User: Here are a target, the DUF302 domain-containing protein from Desulfovibrionaceae, and a 74-residue minibinder.

Target: MSGNMFIHAECRCSVDEAVRVLKARLSGKNIPLFAEFDHKLNAESVGMDMPGATVLVFGNPALGTGLMLKAPSLALDLPLRILVREEGGGCRLSCRDACALAREHGLDEHDETVGRLNALLRELLQGIQ

Starting design: GVTLTKEDLEILLKLFFEYLKENGIEFLDSDAFDVYMFIFKLFKKYGLDMDYLYDVDYQFFDYWWEKKEEAANQ

Structure prediction before any mutation:
Amino acid sequence: MSGNMFIHAECRCSVDEAVRVLKARLSGKNIPLFAEFDHKLNAESVGMDMPGATVLVFGNPALGTGLMLKAPSLALDLPLRILVREEGGGCRLSCRDACALAREHGLDEHDETVGRLNALLRELLQGIQ
Amino acid sequence: GVTLTKEDLEILLKLFFEYLKENGIEFLDSDAFDVYMFIFKLFKKYGLDMDYLYDVDYQFFDYWWEKKEEAANQ
């Protein structure tokens, strides 16, 4: 079993650039983007500041529903999310490892749908400059 | 965890080409799910320790991505 709770990737580009690339990848795969949360903008709205941090919320309800029927508690952790945050002069991308999520909710971590989600996450994060 | 050598990755890539051929998939059309299923089935076929599945999958995924990018740019 993988011991990793998260999948991470580093990039030299800005948060805004990485977000644009991820949105283009999601669009190219016909994956709905449900929400975007700009934590820095939200902090500014109450007079506070923080490094850039944007969360993209996305998923396929057909796959998510099947998993939640097997493990209802997954509704707390679905749809999937990617965090893009400032780090060192570039950014860091993070998401939950889907196999770790499955295990936490009592699903077989080798479930085919779980594997599909984990493979998608790795592909979305790969090679962002 | 386990760390794959370059020789290990080259052997996996050759086996992956065989897997793709058996499934009627062109290399440039392969995706991350094809990689995962290849590794998963390989582990099941040889009775390998499933605790290392994702260590091998993640390392081969990176190699596969590199080789796909190289092939696409030729």

How does the design sit on the target?

Advisor: The prediction does not settle on a placement, so there are no reliable contacts to describe. All structures and binding outcomes here come from computer modelling, not from laboratory measurement.

User: What happens with F61A, in the binder's third helix?

Advisor: This mutant scores below the starting design. Alanine removes a large aromatic ring, but the binder's placement is uncertain with either residue, so no particular contact can be blamed.

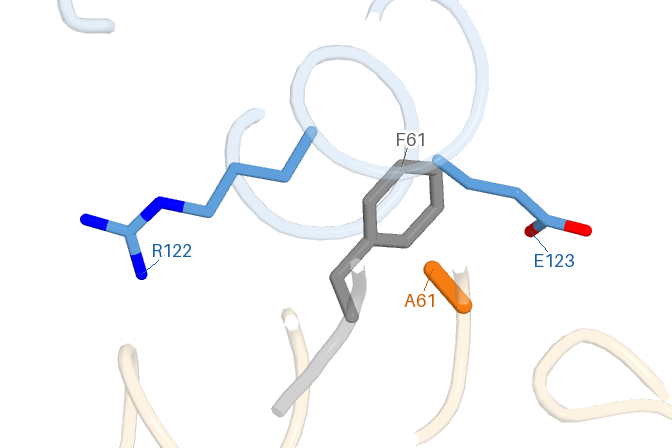
F61A near target R122 and E123, with the old binder laid onto the new pose; close-ups show the old side chain in gray, the new in orange and target residues in blue. Only one of the repeated predictions is pictured each time, with dashes for its possible hydrogen bonds; only those that persist from model to model count as bonds in the text.

User: And D57H, in the same helix?

Advisor: It is expected to be a weaker binder than the start. A negative charge gives way to a mostly neutral ring, and the docking remains too uncertain to say why that hurts.

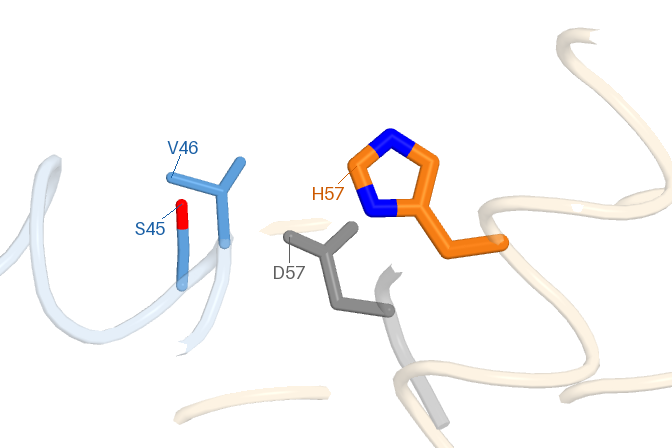
D57H near target S45 and V46, with the old binder laid onto the new pose.

User: What about F61Y?

Advisor: Tyrosine scores below the original phenylalanine. It keeps the ring and adds a hydroxyl, so bulk alone does not seem sufficient here, though there is no trustworthy interface to inspect.

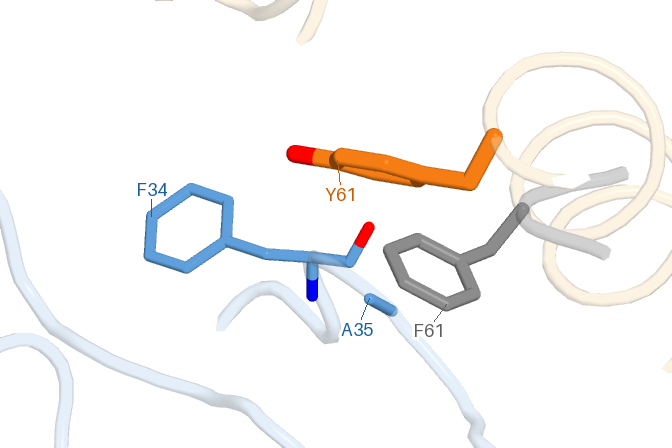
F61Y beside target F34 and A35, with the old binder overlaid on the new pose.

User: How does Y58N fare?

Advisor: The prediction is for a weaker binder than the start. A broad aromatic side chain in the third helix becomes short and polar, and the binder still finds no definite site.

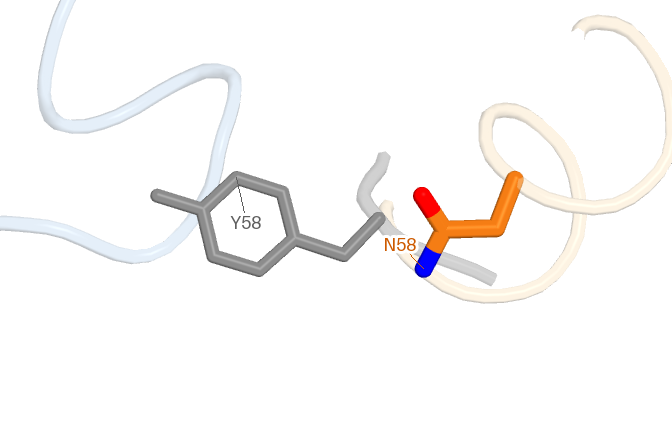
Y58N, with the old binder laid onto the new pose and no target residue near enough to draw.

User: What does D51Y do?

Advisor: It scores about level with the start, which remains the current lead. Trading an acid for an aromatic ring in the third helix leaves the placement unresolved.

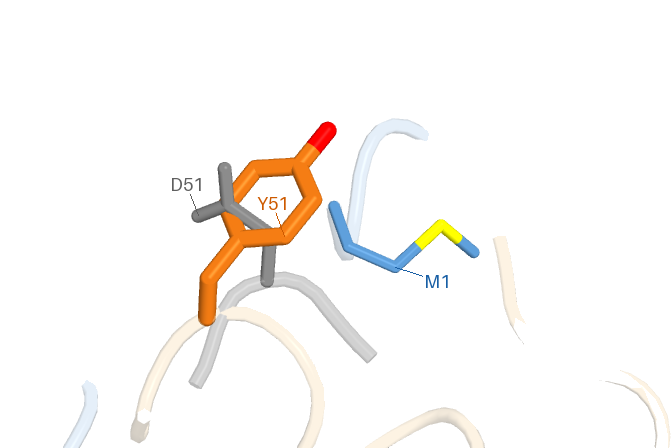
D51Y shown with target M1.

User: And F33Y, in the second helix?

Advisor: That mutant scores below the start. The added hydroxyl could form hydrogen bonds, but neither version docks clearly enough to explain the drop.

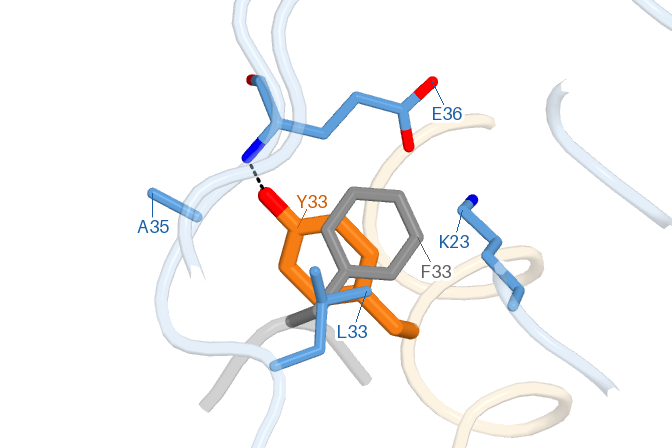
F33Y near target K23, L33, A35 and E36, with the old binder laid onto the new pose.

User: What about W65H?

Advisor: It is expected to be a weaker binder than the starting design. Histidine gives the third helix a smaller, more polar ring; whether that costs target contact is unknown while the placement is uncertain.

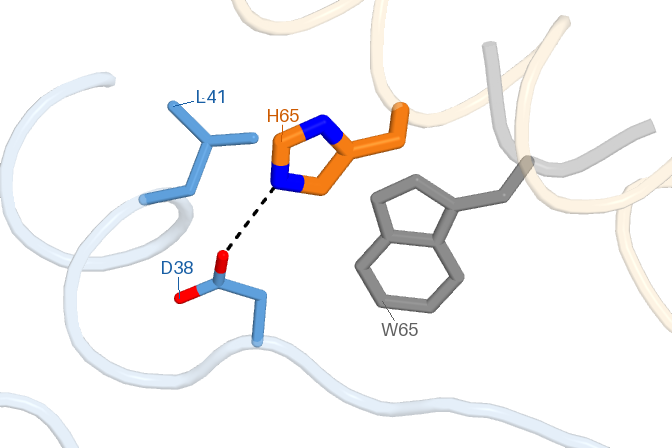
W65H near target D38 and L41, with the old binder overlaid on the new pose.

User: How does F33W compare?

Advisor: Tryptophan also scores below the start. Neither enlargement of this ring helps, and again no dependable contacts are available to show why.

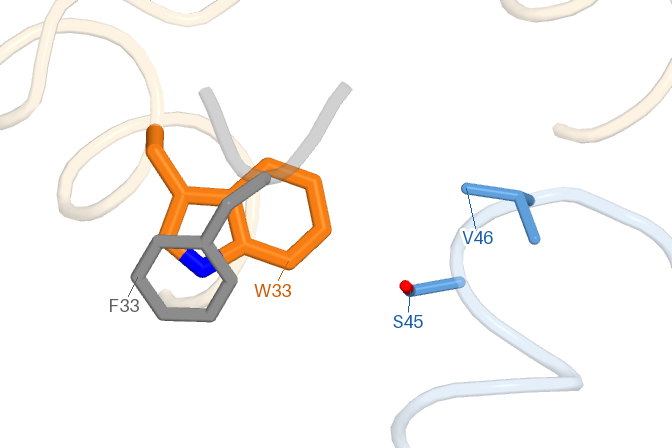
F33W near target S45 and V46, with the old binder laid onto the new pose.

User: What happens with A32G?

Advisor: This mutant is expected to be a stronger binder than the start and becomes the current lead. The binder now takes a defined position, with the backbone of G32, in its second helix, hydrogen-bonded to E123 on a target helix. Removing the methyl group may let the backbone approach more closely or adopt a more suitable shape.

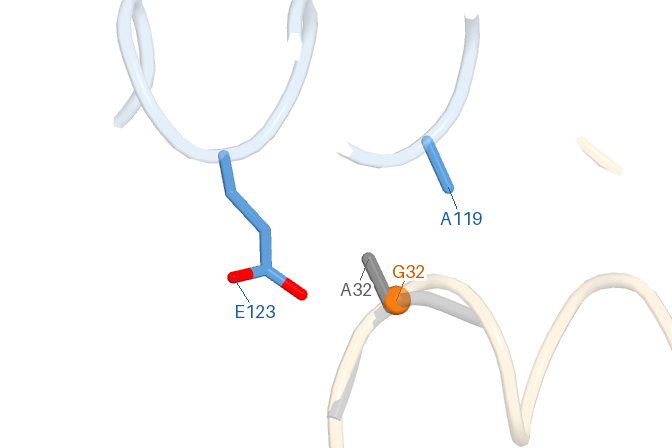
A32G with target A119 and E123.

User: With G32 in place, what does F33D do?

Advisor: It scores far above the current lead and takes over, carrying G32 with it. F33 lies against target E112 and R116, whereas D33 makes a salt bridge with R116. Pairing with that positive charge plausibly suits the spot better than covering it with a ring, which also fits the earlier results for tyrosine and tryptophan.

The interface shifts too. Binder D31 gains a salt bridge with target K29, and binder Y36 settles against R116 and A119. Binder D55 loses its hydrogen bond and packing with target M1, and binder Y58 its hydrogen bond to D97, so the gain may reflect the whole rearrangement.

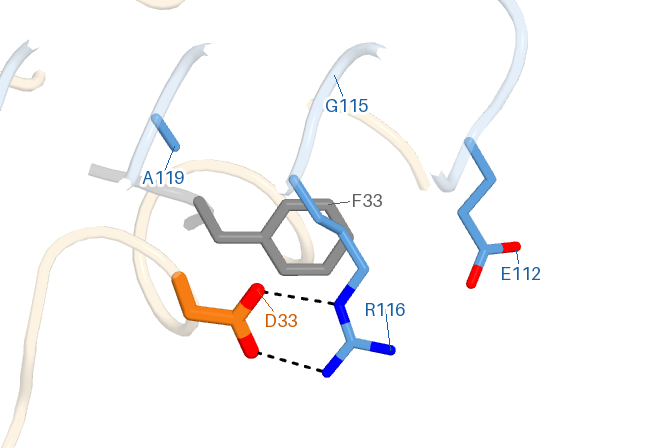
F33D among target E112, G115, R116 and A119.

User: What about F40V, further along that helix?

Advisor: A weaker binder than the current lead is expected. F40 rests against target E112, while valine makes no lasting target contact, probably because it is too short. Binder Y36 also leaves A119, and binder Y54 leaves G115. New contacts from binder Y58, F61 and W65, to target D97, R122 and G127 respectively, apparently do not compensate.

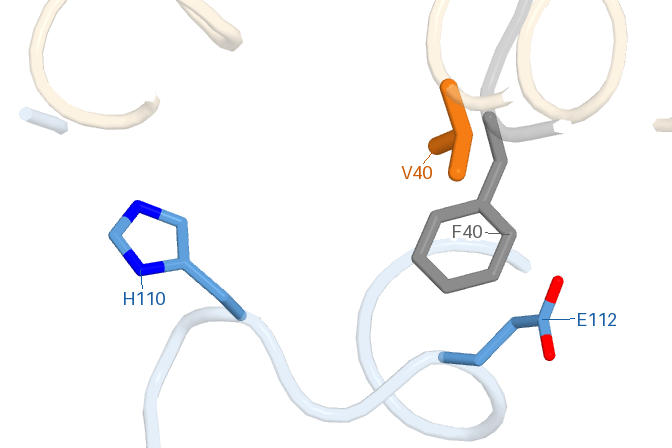
F40V with target H110 and E112.

User: And F61M?

Advisor: It scores below the current lead. The phenylalanine ring lies against target E123 and Q126, while methionine contacts A119 instead. Binder D62 gains a hydrogen bond to Q126 and binder W64 leans on E123, without making up the difference. Together with the earlier alanine and tyrosine mutants, this suggests a preference for a flat, wholly nonpolar ring.

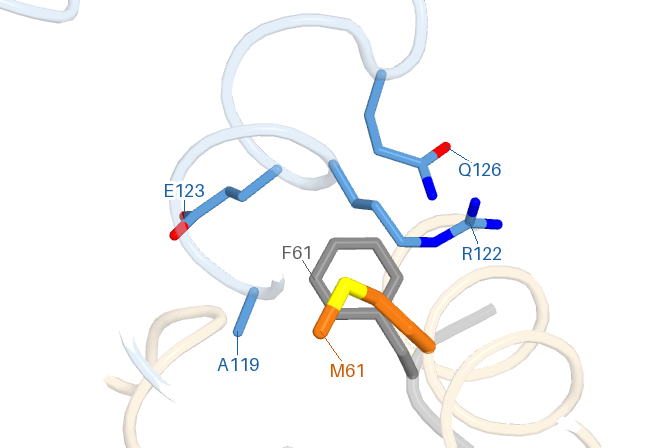
F61M among target A119, R122, E123 and Q126.

User: How does F40M fare?

Advisor: Methionine is expected to make a weaker binder than the current lead. It gives up the ring's contact with target E112 and only grazes H110. Binder Y58 and F61 gain contacts around target D97 and R122, but the D31 salt bridge to K29 goes, as do Y36's contact with A119 and Y54's with G115. Since both valine and methionine disturb those last contacts, the F40 ring may help seat its neighbours.

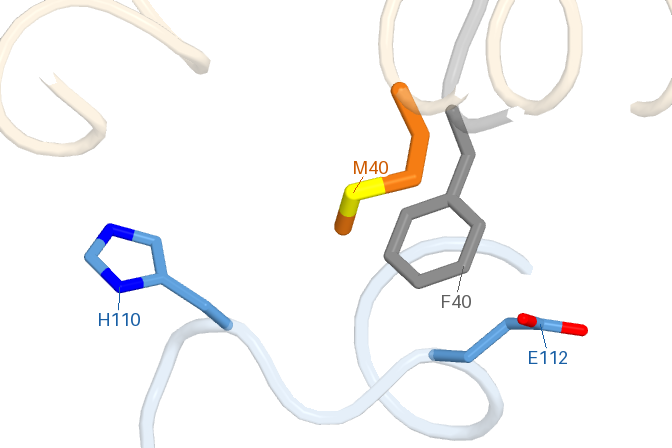
F40M with target H110 and E112.

User: What does W64R do, in the third helix?

Advisor: It scores far below the current lead. W64 only brushes target E123, yet with arginine the binder no longer has a reliable placement, even though arginine could in principle pair with glutamate. So light a contact does not explain the loss; the tryptophan may support the binder's own fold.

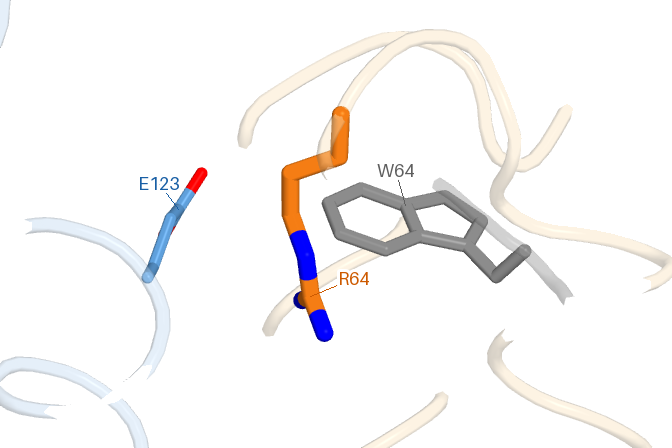
W64R near target E123, with the mutant laid onto the earlier design's pose.

User: And M37K, in the second helix?

Advisor: This is expected to be a much weaker binder than the current lead. M37 fits against target E112 and R116, whereas lysine brings a positive charge close to R116. Repulsion and lost packing probably outweigh the gains elsewhere: binder Y36 against E112, F61 against R122, and a salt bridge from binder D62 to R122.

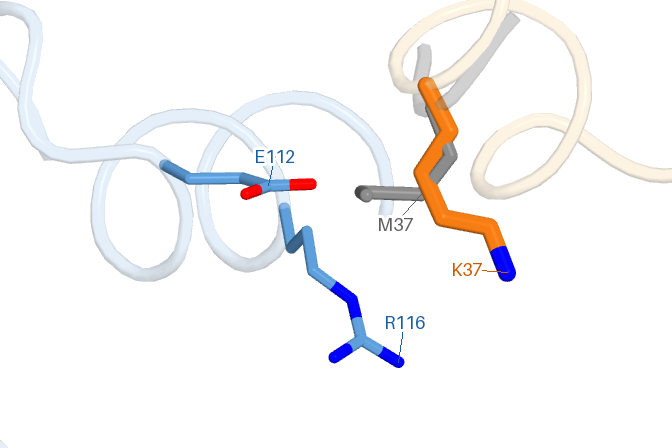
M37K with target E112 and R116.

User: What about M50Q?

Advisor: It scores about the same as the current lead, which stays. In the binder's third helix, both residues lie against H110 in a target loop and hydrogen-bond to it through their backbone. That bond needs no particular side chain, and the similar length of glutamine may preserve the packing.

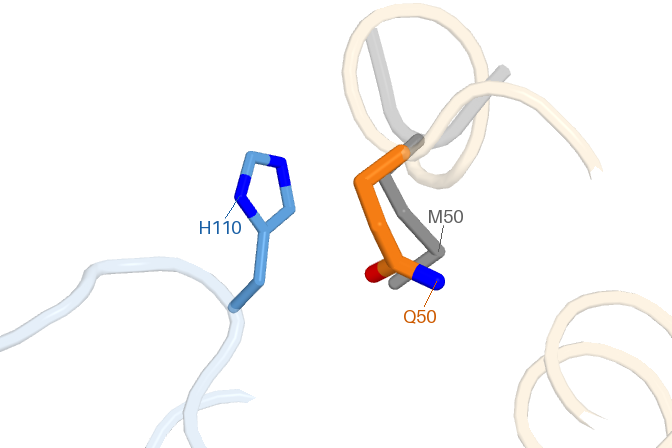
M50Q beside target H110.

User: How does L53Y compare?

Advisor: The mutant scores far below the current lead. Leucine, also in the third helix, just skims target H110, and tyrosine presses against it more fully. Binder Y36 gains contact with E112, and binder Y54 with S2 and E109. However, the D31 salt bridge to K29, F40's packing with E112 and M50's backbone bond to H110 all disappear. The larger ring seems to push the binder out of register, so more local contact need not improve the interface.

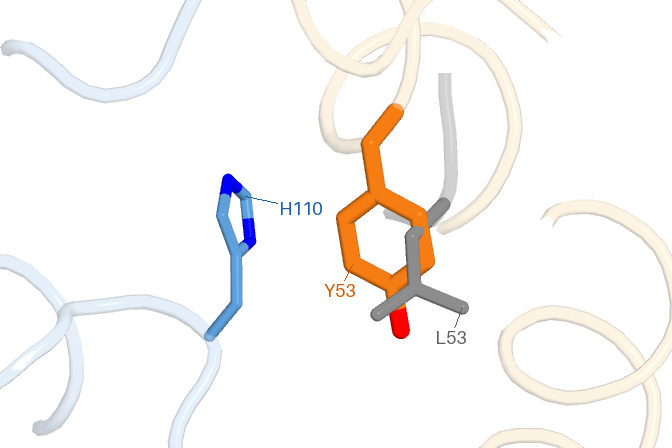
L53Y beside target H110.

User: What happens with Y36F?

Advisor: It is expected to be a stronger binder than the current lead and replaces it. Either ring, projecting from the second helix, covers target G115, R116 and A119, so the contacts alone do not explain the gain. One possibility is that tyrosine's hydroxyl pays a cost for leaving water without finding a good partner, a cost phenylalanine avoids.

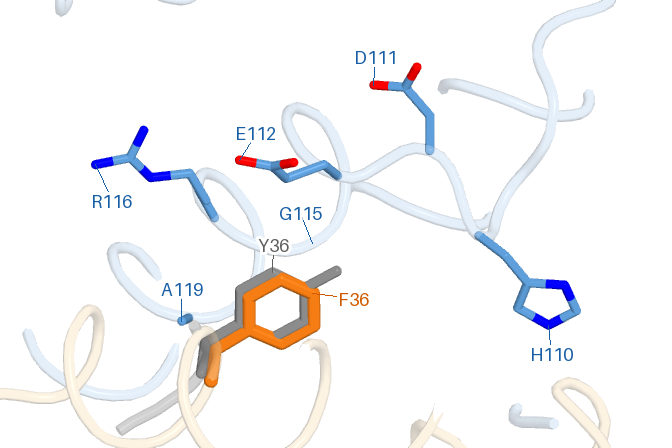
Y36F among target H110, D111, E112, G115, R116 and A119.

User: Which design comes out best overall?

Advisor: The one combining A32G, F33D and Y36F. It scores far above the start and has a confidently predicted interface.

Final design: GVTLTKEDLEILLKLFFEYLKENGIEFLDSDGDDVFMFIFKLFKKYGLDMDYLYDVDYQFFDYWWEKKEEAANQ

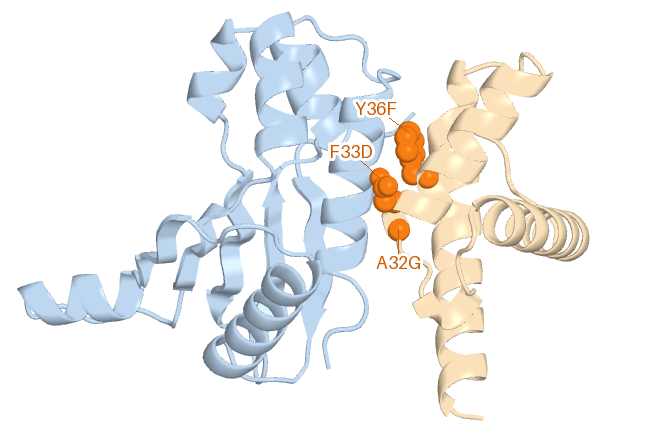
The whole final complex, with the target in pale blue, the binder in pale orange and side chains that differ from the start as orange spheres.

User: What does this target want from a binder?

Advisor: The predictions favor nonpolar packing along the target's helical surface from E112 to E123, combined with well-placed acids. In and just before the binder's second helix, D31 pairs with target K29, although it also sits near the like-charged E123. Glycine at 32 offers its backbone to E123, and aspartate at 33 pairs with R116. Phenylalanine suits 36, over G115, R116 and A119, and 40, against E112, with uncharged M37 lying against E112 and R116.

In the third helix, methionine or glutamine at 50 and leucine at 53 meet target H110. Binder Y54, never changed, contacts C99, H110 and G115 and hydrogen-bonds to the backbone of E109. Y58 hydrogen-bonds to N118 and leans on R122, F61 covers R122, E123 and Q126, and W65 rests on Q126.

The predictions disfavor lysine at 37 beside target R116, aromatic rings at 33, tyrosine at 53 and the tested replacements for F40 and F61. They also favor keeping W64 despite its slight contact, and, on weaker evidence from designs with uncertain placement, D57, Y58 and W65.